# A minibinder against WalR, swap by swap

The target was the bacterial transcriptional regulatory protein WalR.

Target sequence: MTKKEIALLKLLIERRNEVVSREQILETVWGYDIYPSTRTVDNFILAFRKYFEVDPKIPQYFFSVRGVGYKFVCK

Starting binder: MEEEIEEELKKRLKIYIKMAEQLIDEIKKRKPKKEHIKIYKLIIEDAKESVGKDPEVKKQAIEFASAFIEILKKLLKQ

Backbone model:
């Protein structure tokens, strides 16, 4: 797991139960200068589901919000 | 007062780190994918770096560790 993946994980947990847009993720984790495509963010979320969800196909923590971004849900 | 808050935040963070380490050890005993265990340990090592940081960083690390503990508990229940 890279430093960028850990940074994204921290961002989603810090803003738990809130939708964080793909743009906010890119700006916060990579900054304003140079950042990758949104596909990189999507691949990070797939990795989080692989490592942290009981069943990655039925996520209970890392949700997609179509057309917007991602949300970490925790009580 | 500020020193009491600082000491309490440090104590709480250390407790959560210890709890997460114990949960990771239990997961390792049951069903270790070594890659997953390594990743869980890296996350906890990152939280340990926050123990000596200012109160706001420790507060965020406590929230992080608390959420991580809940995930680990769910993995164990399977």
């Amino acid at each position: 797991m890279t430093k960028k993946e850990i940074a994204l994980l921290k961002l989603l947990i810090e803003r738990r139960n809130e939708v964080v847009s793909r743009e906010q993720i890119l700006e916060t984790v990579w900054g304003y200068d140079i950042y990758p495509s949104t596909r990189t963010v999507d691949n990070f979320i797939l990795a989080f589901r692989k490592y942290f969800e009981v069943d990655p196909k039925i996520p209970q923590y890392f949700f997609s919000v179509r057309g917007v971004g991602y949300k970490f849900v925790c009580k | 007062m500020e020193e009491e808050i600082e000491e309490e935040l440090k104590k709480r963070l250390k407790i959560y780190i210890k709890m997460a380490e114990q949960l990771i050890d239990e997961i390792k005993k049951r069903k270790p994918k070594k890659e997953h265990i390594k990743i869980y340990k890296l996350i906890i090592e990152d939280a340990k770096e926050s123990v000596g940081k200012d109160p706001e960083v420790k507060k965020q690390a406590i929230e992080f560790a608390s959420a991580f503990i809940e995930i680990l508990k769910k993995l164990l229940k399977q």

All structures and effects described here were computed, not measured by experiment.

## Round 1: p.Ile43Glu

Our model suggested that p.Ile43Glu hindered recognition of the target. Ile43, in the binder's second helix, had rested against WalR's Met1, Leu9 and Phe52, whereas the variant could not be placed reliably. A carboxylate probably suited these nonpolar neighbours poorly. The starting design remained the current lead.

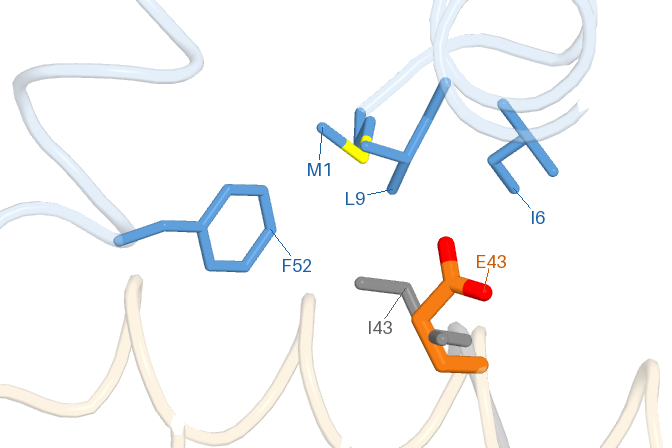
The p.Ile43Glu swap laid onto the earlier pose, with the old side chain gray, the new one orange and WalR's Met1, Ile6, Leu9 and Phe52 blue. Throughout, dashed lines are the polar contacts of just the one model drawn; the text follows the consensus of the predictions, so the two can differ.

## Round 2: p.His36Glu, p.Tyr40Phe, p.Ile43Val, p.Leu75Arg

When p.His36Glu, p.Tyr40Phe, p.Ile43Val and p.Leu75Arg were tried together, modelled binding dropped. All four positions had bordered WalR's Tyr51 or Phe52, and no dependable arrangement emerged afterwards. New charges beside those rings may have been costly, but no single swap could be blamed. The set was discarded.

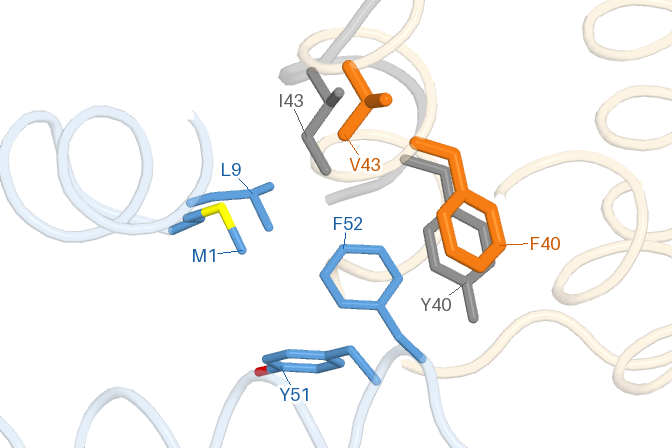
The p.Ile43Val and p.Tyr40Phe swaps beside WalR's Met1, Leu9, Tyr51 and Phe52.

## Round 3: p.Lys74Phe

With p.Lys74Phe, the binder was predicted to hold the target more loosely. Lys74, in the third helix, had hydrogen-bonded to WalR's Gln60 and lain against its Tyr61. A phenyl ring cannot make that bond, a plausible cost, although the variant's placement was uncertain. Lysine stayed.

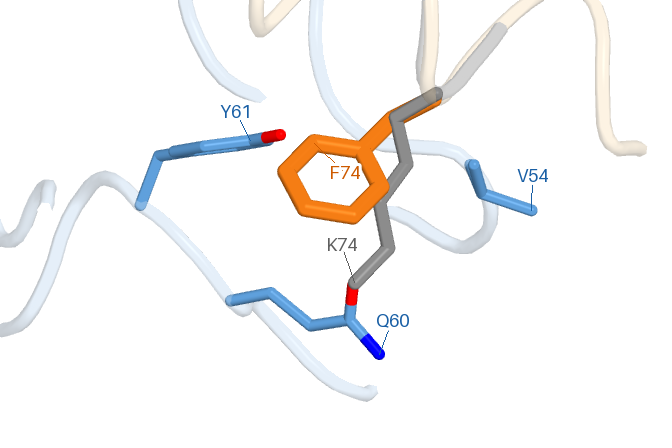
The p.Lys74Phe swap on the earlier pose, near WalR's Val54, Gln60 and Tyr61.

## Round 4: p.His36Leu

For predicted binding, p.His36Leu was harmful. His36, in the second helix, had leaned on WalR's Tyr51, and the leucine variant found no convincing fit. Hydrophobicity alone apparently could not replace the flat, polar ring, and histidine was retained.

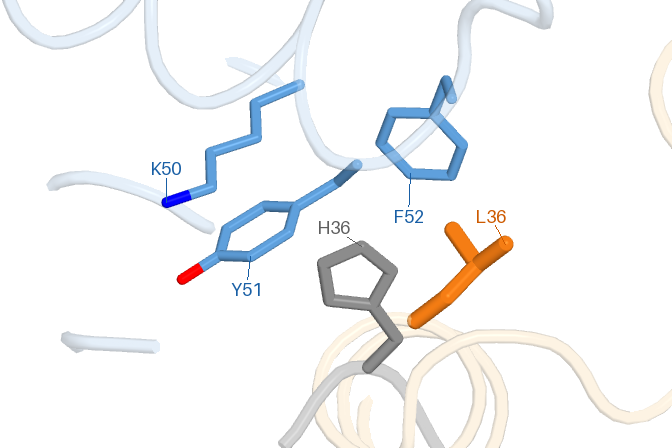
The p.His36Leu swap beside WalR's Lys50, Tyr51 and Phe52.

## Round 5: p.Ile43Val

The modelled interaction of the p.Ile43Val variant gained greatly in strength over the current lead. Valine, one carbon smaller, kept WalR's Phe52 but let go of Met1 and Leu9. Meanwhile, binder Ile39 reached target Phe52, binder Tyr40 settled against target Tyr51, and binder Asp46 met target Ile6. A smaller, still nonpolar side chain seemingly let the second helix seat better. This variant became the current lead; in round 2, the accompanying swaps had evidently masked the benefit.

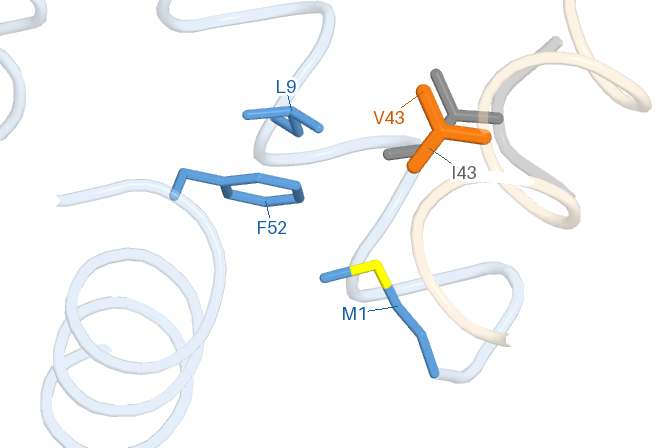
The p.Ile43Val swap beside WalR's Met1, Leu9 and Phe52.

## Round 6: p.Lys28Glu, p.Ile39Phe, p.Val43Ile, p.Gln60Ser

Given p.Lys28Glu, p.Ile39Phe, p.Val43Ile and p.Gln60Ser, the variant was expected to roughly equal the current lead. Binder Phe39 traded WalR's Met1 for Thr2, Glu5 and Ile6 while keeping Tyr51 and Phe52, and binder Ile43 touched target Ile6 and Phe52. The binder's Glu28 and Ser60 made no lasting contact. The ring's wider reach may have offset the loss of valine. Nothing was carried forward.

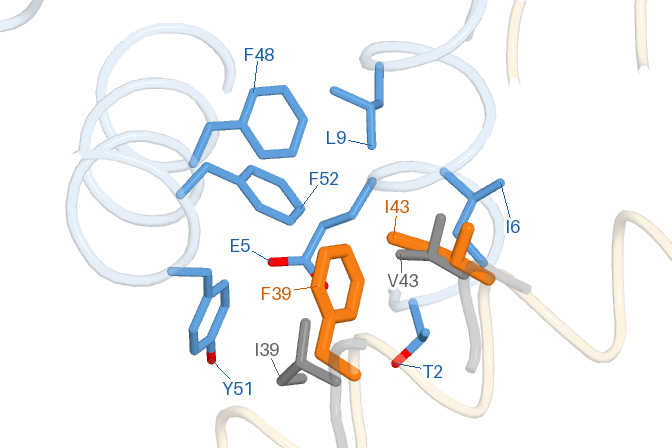
The p.Ile39Phe and p.Val43Ile swaps near WalR's Thr2, Glu5, Ile6, Tyr51 and Phe52.

## Round 7: p.Glu35Gln, p.Ile39Tyr, p.Gln60Tyr, p.Glu63Ser

Our model suggested that p.Glu35Gln, p.Ile39Tyr, p.Gln60Tyr and p.Glu63Ser severely hindered recognition. Binder position 35 lost its salt bridge to WalR's Lys50 and its hydrogen bond to Tyr51, while position 63 exchanged a salt bridge to target Arg16 for hydrogen bonding. Binder Tyr39 missed target Phe52, although Tyr60 gained packing against target Glu14. The lost charge pairs may have contributed, and the set was rejected.

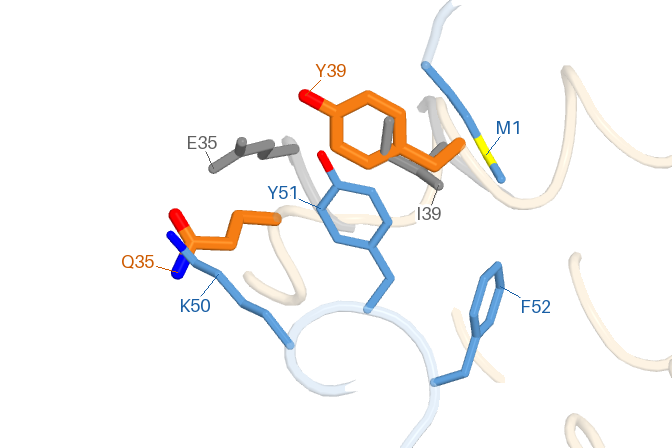
The p.Ile39Tyr and p.Glu35Gln swaps near WalR's Met1, Lys50, Tyr51 and Phe52.

## Round 8: p.Leu42Asn

When p.Leu42Asn was tried, computed binding dropped sharply. Both side chains only grazed WalR's Met1 and Ile6, and binder Glu70 even gained a backbone hydrogen bond to target Tyr61, so the contacts did not explain the loss. Asparagine, a poor helix former, perhaps unsettled the second helix. Leucine stayed.

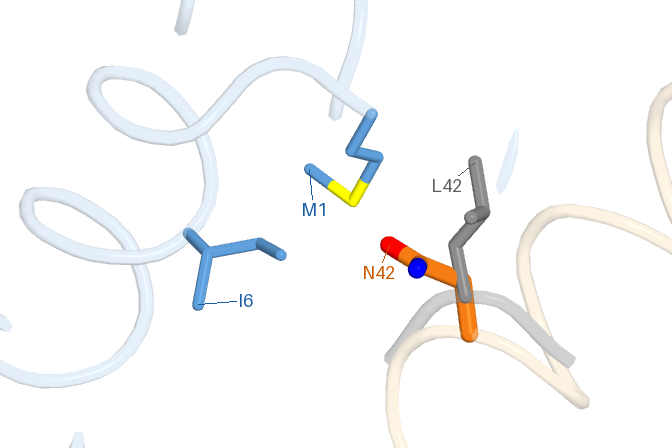
The p.Leu42Asn swap beside WalR's Met1 and Ile6.

## Round 9: p.His36Tyr, p.Ile39Asn, p.Val43Ile, p.Phe64Tyr

With p.His36Tyr, p.Ile39Asn, p.Val43Ile and p.Phe64Tyr, the binder was predicted to bind much as before. Its Tyr36 lay against WalR's Lys50 and Tyr51, and its Asn39 gave up target Phe52 but hydrogen-bonded to Tyr51 and the Met1 backbone. Target Leu9 lost contact with binder position 64 and gained it with Ile43. Gains and losses possibly balanced, and the current lead stood.

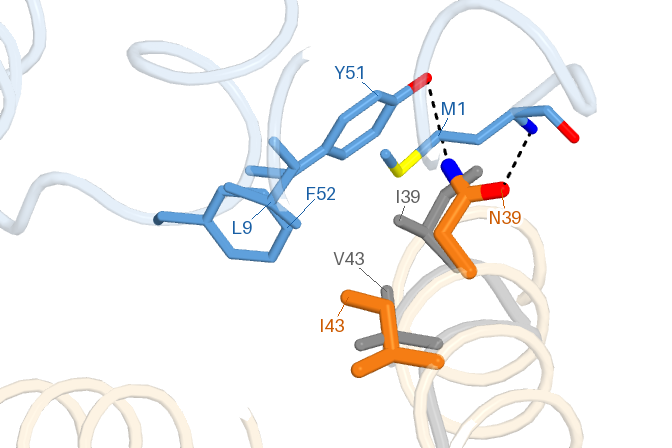
The p.Ile39Asn and p.Val43Ile swaps near WalR's Met1, Leu9, Tyr51 and Phe52.

## Round 10: p.His36Met

For modelled binding, p.His36Met was very harmful. With binder His36 no longer there to meet WalR's Tyr51, the complex had no trustworthy geometry. As with leucine, a nonpolar chain seemed a poor substitute for a ring, and the swap was dropped.

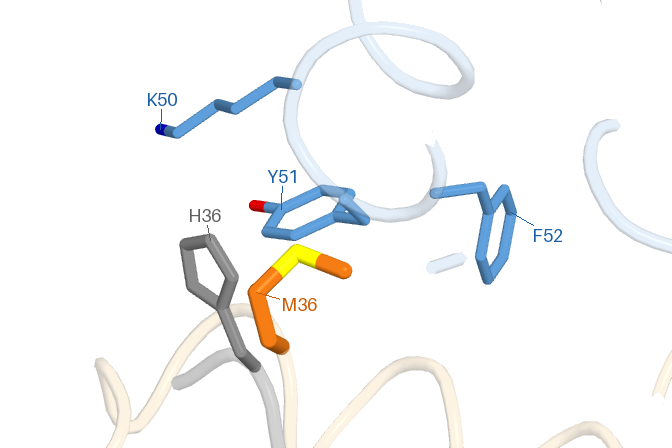
The p.His36Met swap on the earlier pose, near WalR's Lys50, Tyr51 and Phe52.

## Round 11: p.Gln60Ala, p.Glu70Arg, p.Lys74Glu, p.Leu75Asn

The variant carrying p.Gln60Ala, p.Glu70Arg, p.Lys74Glu and p.Leu75Asn lost much predicted strength against the current lead. It could not be positioned with confidence. Binder Gln60 and Glu70 had only brushed WalR, but Lys74 had engaged target Gln60 and Tyr61, and Leu75 had covered target Phe52 and Val54. The latter two swaps were thus the likelier causes, though neither was isolated. All four were discarded.

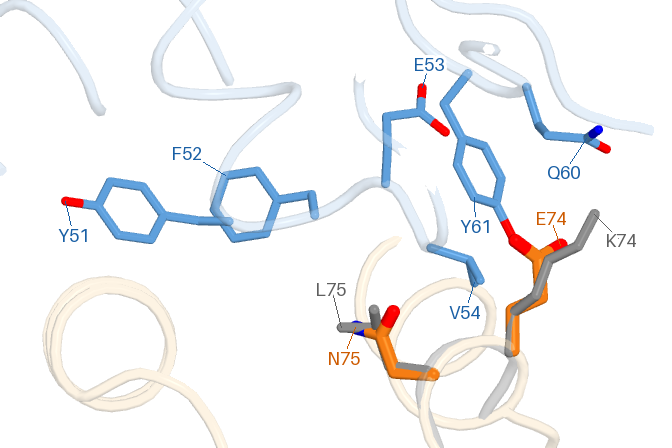
The p.Lys74Glu and p.Leu75Asn swaps on the earlier pose, near WalR's Phe52, Val54, Gln60 and Tyr61.

## Round 12: p.Glu35Ile, p.Ile39Val, p.Glu70Lys, p.Lys74Glu

Given p.Glu35Ile, p.Ile39Val, p.Glu70Lys and p.Lys74Glu, the variant was expected to fall far short of the current lead. The binder shifted, bringing its Val39 against WalR's Ile13 and Phe52, while its Tyr40 lost packing on Tyr51 and its Val43 left Phe52. Positions 35 and 74 lost their polar links to target Lys50, Tyr51 and Gln60, which may have helped hold the helices in register. None of the swaps was kept.

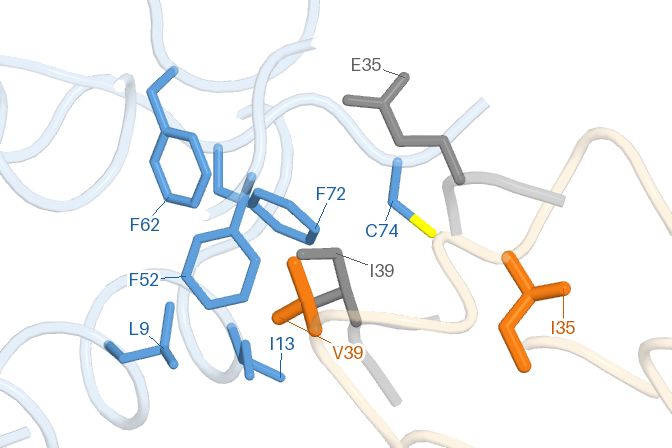
The p.Ile39Val and p.Glu35Ile swaps, with the old binder laid onto the new pose, and WalR's Leu9, Ile13, Phe52 and Phe72.

## Round 13: p.Lys11Glu, p.Gln22Lys, p.His36Pro, p.Gln60Lys

Our model suggested that p.Lys11Glu, p.Gln22Lys, p.His36Pro and p.Gln60Lys strongly hindered recognition. No reliable complex emerged. Binder positions 11 and 22, in the first helix, had made no steady contact, and position 60 had merely skimmed WalR's Glu14. Proline was the chief suspect, since it removed the histidine facing target Tyr51 and can distort helices. The current lead was unchanged.

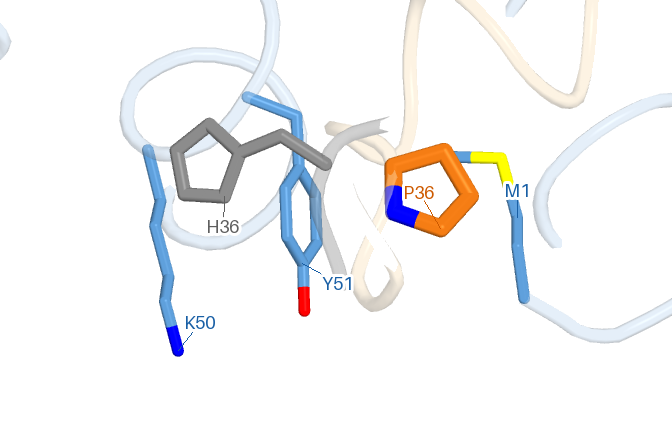
The p.His36Pro swap on the earlier pose, near WalR's Met1, Lys50 and Tyr51.

## Round 14: p.His36Gln, p.Ile71Trp, p.Lys74Met, p.Gln78Val

When p.His36Gln, p.Ile71Trp, p.Lys74Met and p.Gln78Val were tried, modelled binding fell steeply. Binder Trp71 kept WalR's Phe52, Tyr61 and Phe72 and added Leu9, Ile13, Phe62 and Cys74, but the binder moved. Its Glu35 and Tyr40 lost their polar bonds around target Lys50 and Tyr51, and its positions 36, 74 and 78 left target Tyr51, Gln60 and Val54, respectively. The bulky indole may have won its contacts by displacing the rest of the interface. The set was rejected.

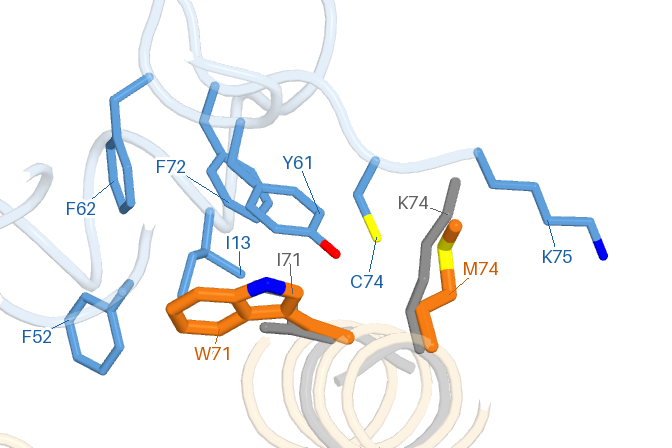
The p.Ile71Trp and p.Lys74Met swaps, with the old binder laid onto the new pose, and WalR's Phe52, Tyr61, Phe72, Cys74 and Lys75.

## Round 15: p.Ile39Phe, p.Glu70Met, p.Ile71Met, p.Lys74Asn

With p.Ile39Phe, p.Glu70Met, p.Ile71Met and p.Lys74Asn, the binder was predicted to bind far more tightly. Its Phe39 spread across WalR's Glu5, Ile6, Leu9, Tyr51 and Phe52. On the third helix, Met70 lay against target Tyr61 and Cys74, Met71 added target Phe62 to isoleucine's former partners, and Asn74 hydrogen-bonded to target Tyr61 instead of Gln60. Binder Leu42 and Leu72 also reached target Thr2 and Phe52, respectively, although binder Glu35 let go of Lys50 and Tyr51.

Flexible methionines plausibly moulded to the aromatic surface better than a rigid tryptophan, but the credit belonged to the whole set. The variant became the current lead.

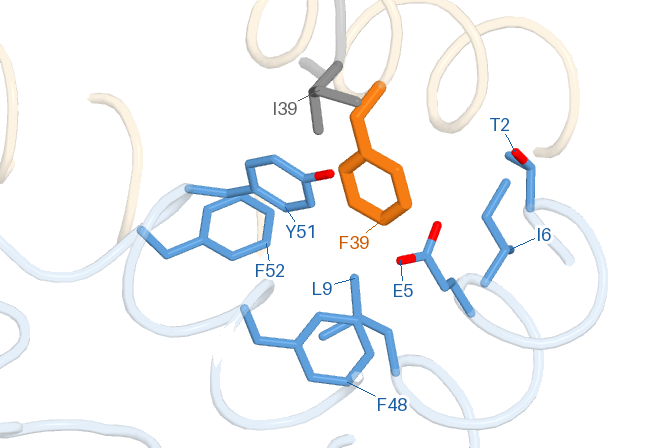
The p.Ile39Phe swap near WalR's Glu5, Ile6, Leu9, Tyr51 and Phe52.

## Round 16: p.His36Asn, p.Lys41Arg, p.Glu49Asp, p.Lys73Arg

For predicted binding, p.His36Asn, p.Lys41Arg, p.Glu49Asp and p.Lys73Arg were together largely inconsequential. Binder Asn36 stayed against WalR's Tyr51 and hydrogen-bonded to the Lys50 backbone, suggesting that a compact, planar amide could stand in for a ring. The other swaps conserved charge at positions without steady target contact. None was adopted.

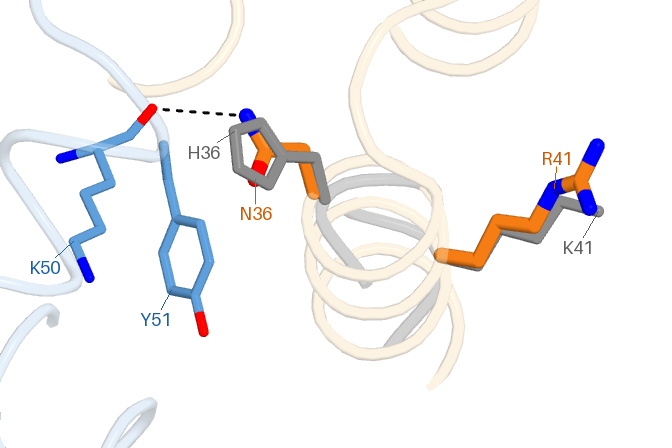
The p.His36Asn and p.Lys41Arg swaps, shown with WalR's Lys50 and Tyr51.

## Round 17: p.Asp46Leu

Given p.Asp46Leu, the variant was expected to fall well short of the current lead. Leucine at this second-helix position still touched WalR's Ile6 but could not form the salt bridge to its Lys10. Binder Phe39 also lost target Glu5, and binder Leu72 lost target Phe52, so the charge pair probably steadied the wider interface. Aspartate stayed.

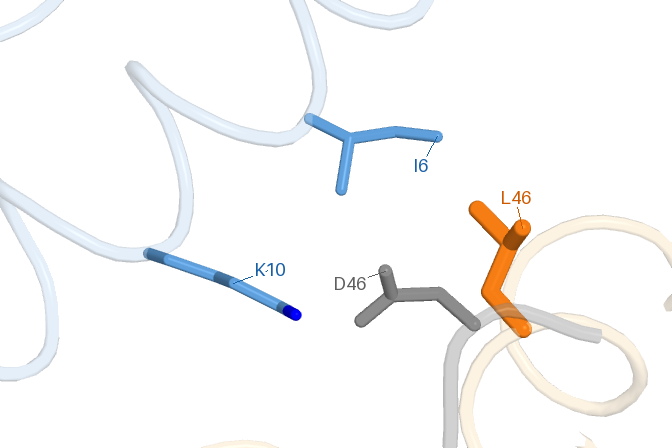
The p.Asp46Leu swap beside WalR's Ile6 and Lys10.

## The resulting design and what WalR wants

The best design came from round 15 and combined p.Ile39Phe, p.Ile43Val, p.Glu70Met, p.Ile71Met and p.Lys74Asn. It had a confidently modelled interface and was predicted to bind far better than the starting design.

Final binder: MEEEIEEELKKRLKIYIKMAEQLIDEIKKRKPKKEHIKFYKLVIEDAKESVGKDPEVKKQAIEFASAFIMMLKNLLKQ

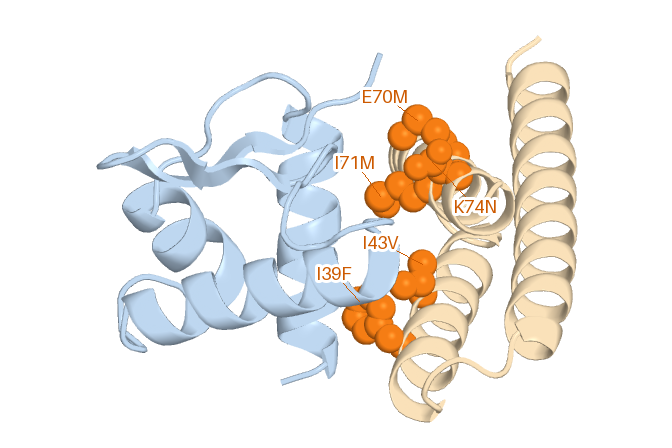
The final complex, with WalR pale blue, the binder pale orange and the side chains that differ from the start as orange spheres.

The predictions favored broad nonpolar cover of WalR's Phe52 and the surrounding Leu9, Ile13, Tyr51, Tyr61 and Phe72, supplied by binder Phe39, Tyr40, Phe64, Ala67, Phe68, Met70, Met71, Leu72 and Leu75. Small, nonpolar valine at 43 was the only gain isolated; Phe39, Met70, Met71 and the hydrogen-bonding Asn74 were favored as a group.

Around that core, the predictions favored aspartate at 46 opposite target Lys10, leucine at 42, and a flat side chain with polar character at 36: histidine, or possibly tyrosine or asparagine. Binder Glu63 paired with target Arg16, though it was never tested alone. The changes to avoid, by these predictions, were glutamate at 43, leucine or methionine at 36, asparagine at 42, leucine at 46 and phenylalanine at 74. Proline at 36, tryptophan at 71, glutamate at 74 and polar residues at 75 were also suspect, on the weaker evidence of combined swaps.